The site on FlgN, a flagellar protein from Agromyces tardus, posed a problem of matching grease with grease while accommodating charge: its helices offered leucine, valine and isoleucine side chains interspersed with acidic and basic ones. All structures and binding outcomes here were computed predictions, and none was measured in an assay.

Target sequence: MLPGAPLDEHAIDLLREQLAALDRLRIGVLDELPALAPPDVIREWRSSAADRCSERIRELNADAHWIGEHLHDAALALRHRIDEVEAQLAERRAAAALAAASVATPPSEGWRWTTG

Starting 67-residue minibinder: DEDALLARAFVRFFLAAEPEDRPGRIEIFVAYFREQIRNLQPFTVEGFRRFAEANLGRELTPEEFSL

The binder's first helix laid A7, F10, V11, F14 and L15 along a surface formed by target G28, V29, L33, L36 and I67. Its second helix lay against target residues from W66 to L78, and the following loop reached target Q18. Binder D3, R8 and R22 formed salt bridges with target R24, E32 and D63, respectively. Each round made substitutions in the running best, the most favorable binder up to that point.

Once E27L/R34Y was introduced in the first round, the design was predicted to bind more tightly, and it became the running best. Neither second-helix position had made a lasting contact before. Now L27 and binder P23 rested against target W66, while Y34 covered target A74. Added nonpolar burial plausibly helped, though the substitutions could not be credited separately.

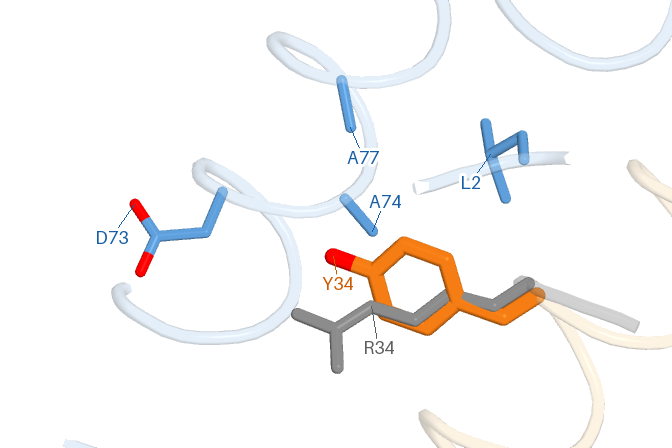
R34Y near target D73, A74 and A77, with the old side chain in gray, the new one in orange and target residues in blue. These views use one predicted model apiece and draw its polar contacts as dashes; some don't hold up in repeat predictions, and the text doesn't count them.

Taken as a set, F33V/L40F/F43N appeared to disfavor binding in the prediction. In the second helix, V33 only grazed target L22, L25 and L71, where the phenylalanine had sat firmly. In the loop, F40 traded target A5 for R81, and N43 gave up the ring's contacts with target Q18, A21 and L22. Lost hydrophobic coverage was a likely cost.

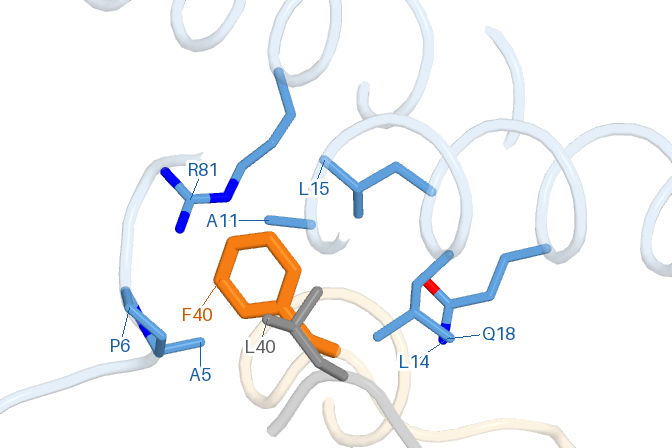
L40F with target A11, L15 and R81.

The V11F variant was predicted to bind far less tightly than the running best. The first-helix valine had nestled among target V29, E32, L33 and L36, and with phenylalanine there the binder could not be placed reliably. I inferred that a space suited to a small branched side chain had no room for a ring.

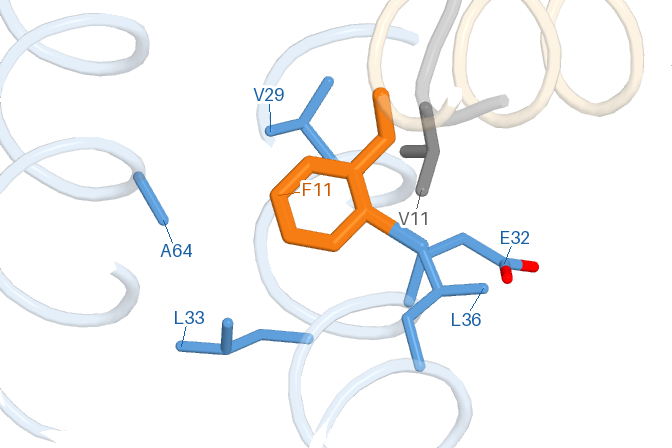
V11F with target V29, E32, L33 and L36.

Versus the running best, F33L was predicted to be the stronger binder, and it was carried forward. The leucine touched target L22, L25 and L71 more lightly than the phenylalanine had, and binder F29 lost its contact with target V29. The contacts therefore did not explain the gain, although a flexible aliphatic side chain may have fitted more easily among the leucines.

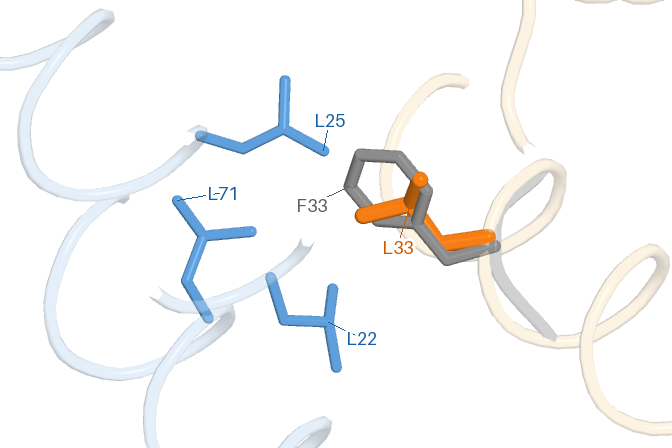
F33L with target L22, L25 and L71.

L15N/R22N/L27V, frankly, looked like a large step backward in predicted binding. At the end of the first helix, binder L15 had lain against target L36, whereas N15 met target P34. In the second helix, N22 hydrogen-bonded to target D63, which the arginine by then only brushed, and V27 touched target W66. Putting an amide on a greasy surface may have outweighed those gains, but no substitution was isolated.

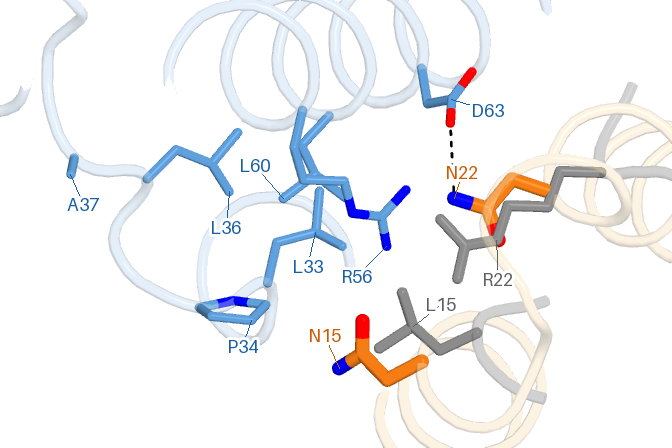
L15N and R22N with target P34, L36 and D63.

With D3Y/L56E in place, the design became a weaker binder in the prediction. Near the start of the first helix, Y3 still lay against target A21 and R24 but could not form the aspartate's salt bridge. Binder D1 paired with R24 instead, perhaps an imperfect replacement. Loop position 56 stayed off the target, although a new charge there could have affected the binder's own fold.

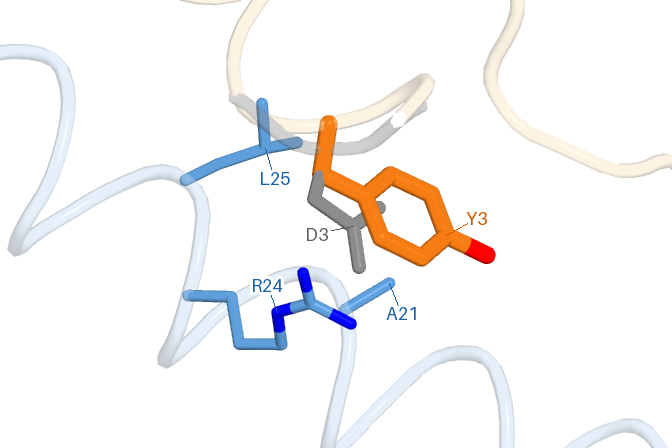
D3Y with target A21, R24 and L25.

Taken on its own, A7N appeared to disfavor binding strongly, and the prediction yielded no dependable arrangement of the complex. The first-helix alanine had sat against target G28 and V29. A glycine lets a neighboring helix approach very closely, so the larger, polar asparagine probably found neither space nor hydrogen-bond partners.

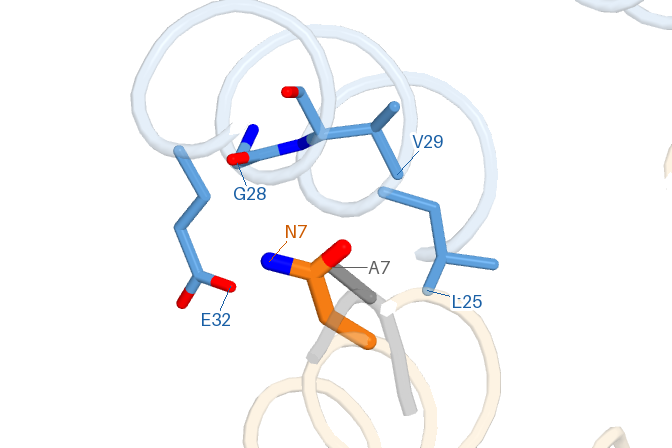
A7N with target G28 and V29.

Next came Q41T/F43M, whose predicted binding fell far below that of the running best. The backbone hydrogen bond from loop position 41 to target Q18 survived. M43 reached target Q18 and L22 but lost the phenylalanine's contacts with A21 and L25. Both variants lacking this ring had fared worse, suggesting that its broad face mattered, though a change in loop shape from the threonine remained possible.

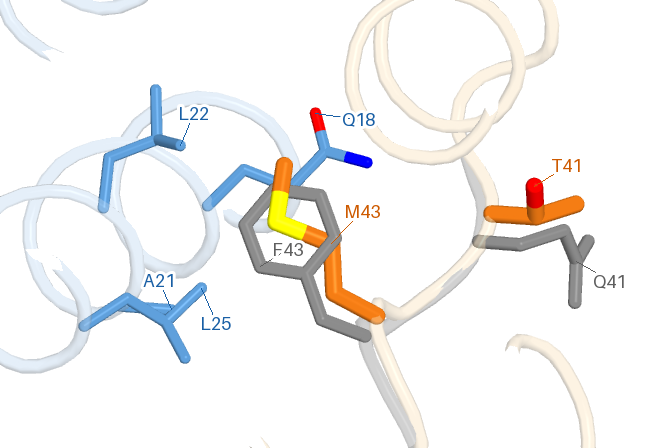
Q41T and F43M with target Q18, A21, L22 and L25.

Against the running best, L6V/F29Q was computed to be the weaker binder. In the first helix, V6 kept the contact with target L25. In the second, Q29 hydrogen-bonded to target H70 instead of skimming L25 and L71. Meanwhile binder F10 lost target V29 and I67, and binder F14 lost target L33 while gaining W66. The new polar bond apparently did not pay for the rearranged hydrophobic center.

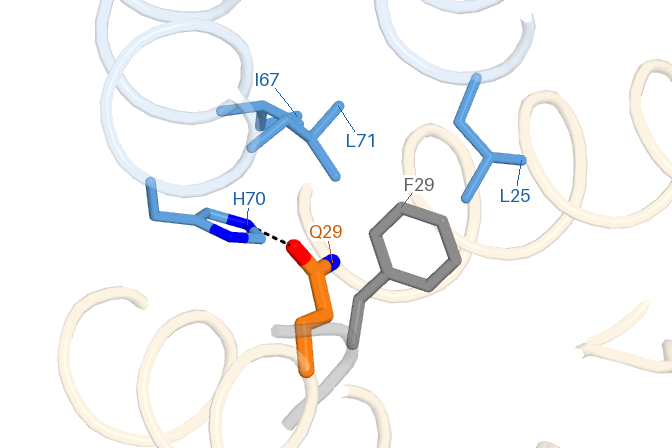
F29Q with target L25, I67, H70 and L71.

L6M/R22P also looked like a step backward in the prediction. M6 met target L25 as the leucine had, P22 remained at the fringe of target D63, and binder F14 picked up target L60. These contacts offered little explanation. Proline did remove any chance of a salt bridge and may have constrained the start of the second helix.

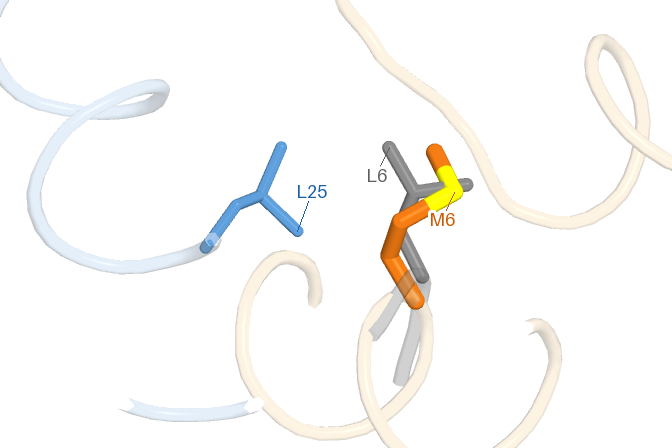
L6M with target L25.

Once F10T/L15I was introduced, predicted binding became much weaker. Binder F10 had bridged target V29 and I67, and the short threonine reached neither. I15 preserved the contact with target L36, and binder F29 gained one with target L71. A cavity left by the ring seemed the likeliest cause, though both new residues were also beta-branched and less suited to a helix.

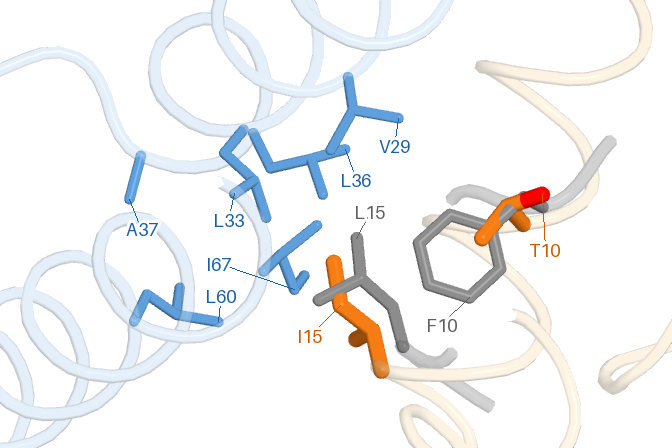
F10T and L15I with target V29, L36 and I67.

By itself, R49E appeared neutral for predicted binding and was not kept. Neither side chain at this third-helix position engaged the target, which probably explained why even a charge reversal was tolerated.

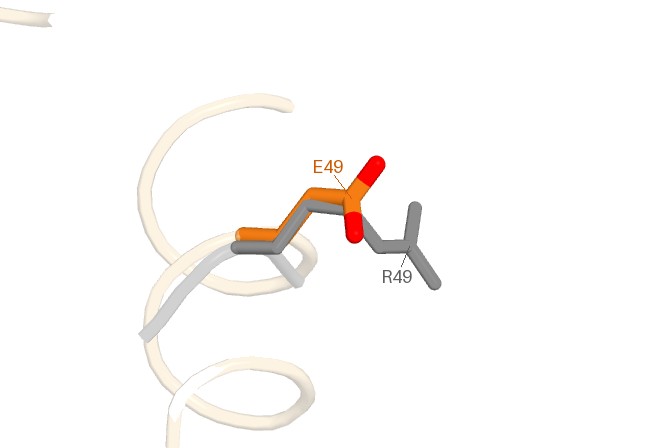
R49E, with no target residue close enough to be drawn.

The I37Q variant was predicted to bind less tightly than the running best. Both side chains reached target L78 from the end of the second helix, so the difference presumably lay in chemistry. An amide gives up water to sit against leucine and receives no hydrogen bond in return.

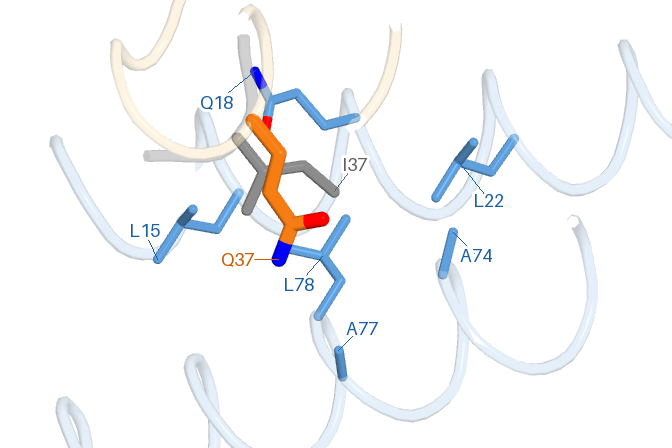
I37Q with target L78 and nearby L15, L22 and A74.

Versus the running best, L27R was predicted to be about as good a binder, and the leucine stayed. By then L27 only grazed target H70, and the arginine made no persistent contact. This suggested that position 27 needed no hydrophobe, and pointed tentatively to Y34 as the more useful substitution of the first round.

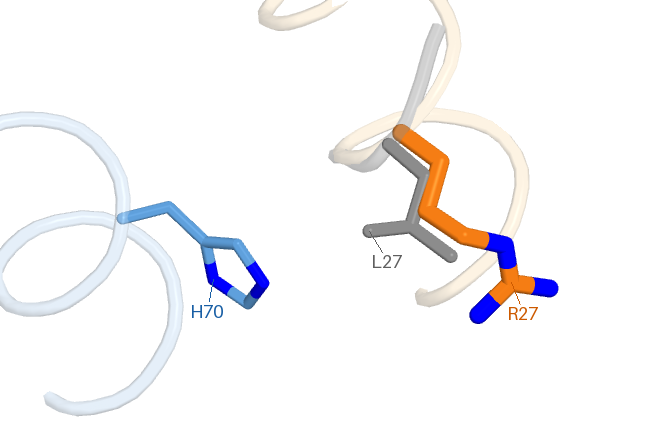
L27R with target H70.

Honestly, F14R looked like a major setback for predicted binding. The first-helix phenylalanine had lain against target L33 and D63. The arginine formed a salt bridge with D63 and touched target I67, but left target L33. An ion pair seemed poor compensation for removing an aromatic ring and bringing charge into a largely nonpolar patch.

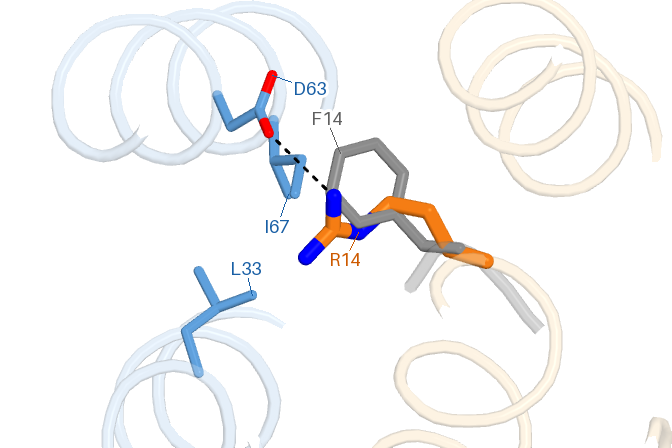
F14R with target L33, D63 and I67.

With R8Y/R22Y, the design became a weaker binder in the prediction. Y8 leaned on target L36, abandoning the first helix's salt bridge to target E32, while Y22 lay against target D63 without a complementary charge. Removing both positive charges opposite acidic residues probably cost more than the rings returned.

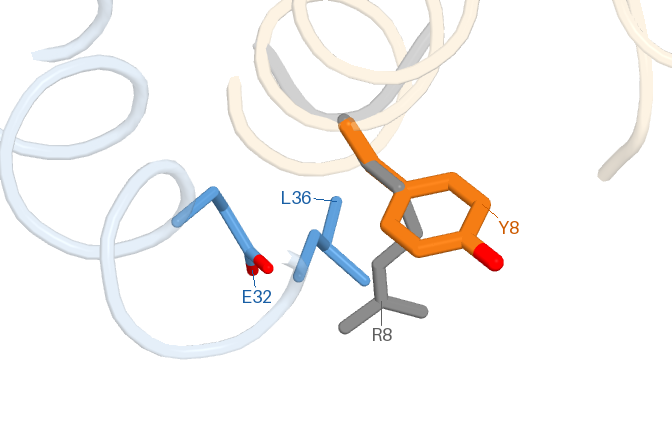
R8Y with target E32 and L36.

Taken together, F13W/G47S/E64D appeared to favor binding in the prediction, and all were kept. These positions, in the first helix, third helix and tail respectively, had no lasting target contact before or after. However, the binder's terminal L67 now settled against target A77 and L78. The substitutions may have adjusted the fold so that the tail could reach, but their separate roles were unresolved.

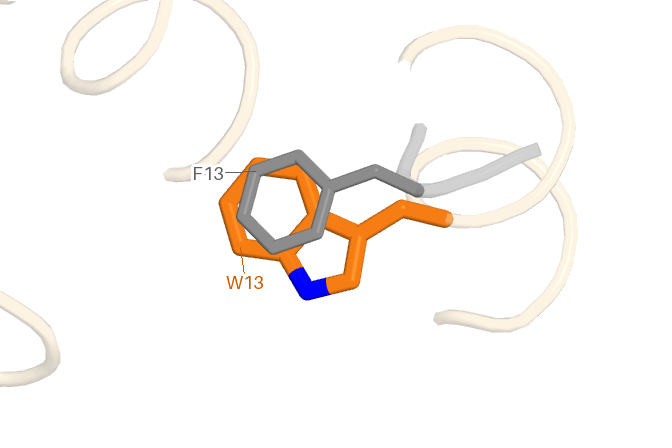
F13W, with no target residue close enough to be drawn.

That design was the best overall. It carried F13W/E27L/F33L/R34Y/G47S/E64D, had a confidently modelled interface and was predicted to bind far better than the start.

Final sequence: DEDALLARAFVRWFLAAEPEDRPGRILIFVAYLYEQIRNLQPFTVESFRRFAEANLGRELTPEDFSL

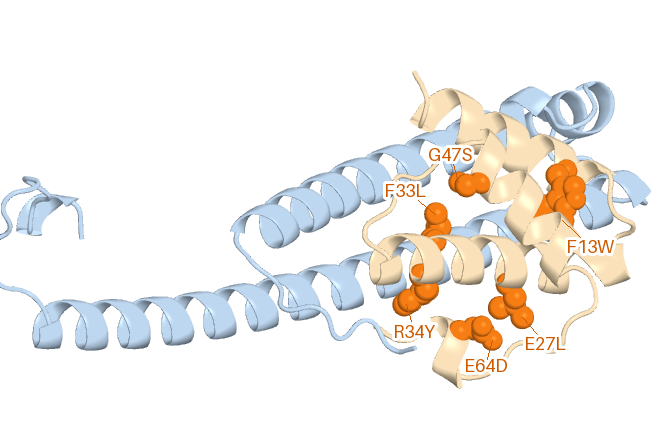
The whole final complex, with the target in pale blue, the binder in pale orange and side chains that differ from the start as orange spheres.

What the predictions favored on this target was a closely fitted hydrophobic first helix. Single substitutions supported a tiny residue at binder position 7 against target G28, a compact hydrophobe at 11 between target V29 and L36, and phenylalanine at 14 beside target L33. In the second helix, they favored leucine over phenylalanine at 33 and isoleucine over glutamine at 37.

Combined substitutions argued, less securely, for keeping binder F10, F29 and F43 as aromatic cover, leucines at 6 and 15, and D3, R8 and R22 opposite their target charges. Binder Y34 over target A74 and binder L67 against target A77 and L78 accompanied predicted gains, while positions 27 and 49 tolerated charge. The changes to avoid were added bulk at 7 or 11 and polar groups in place of buried hydrophobes, even when they offered a new hydrogen bond or salt bridge.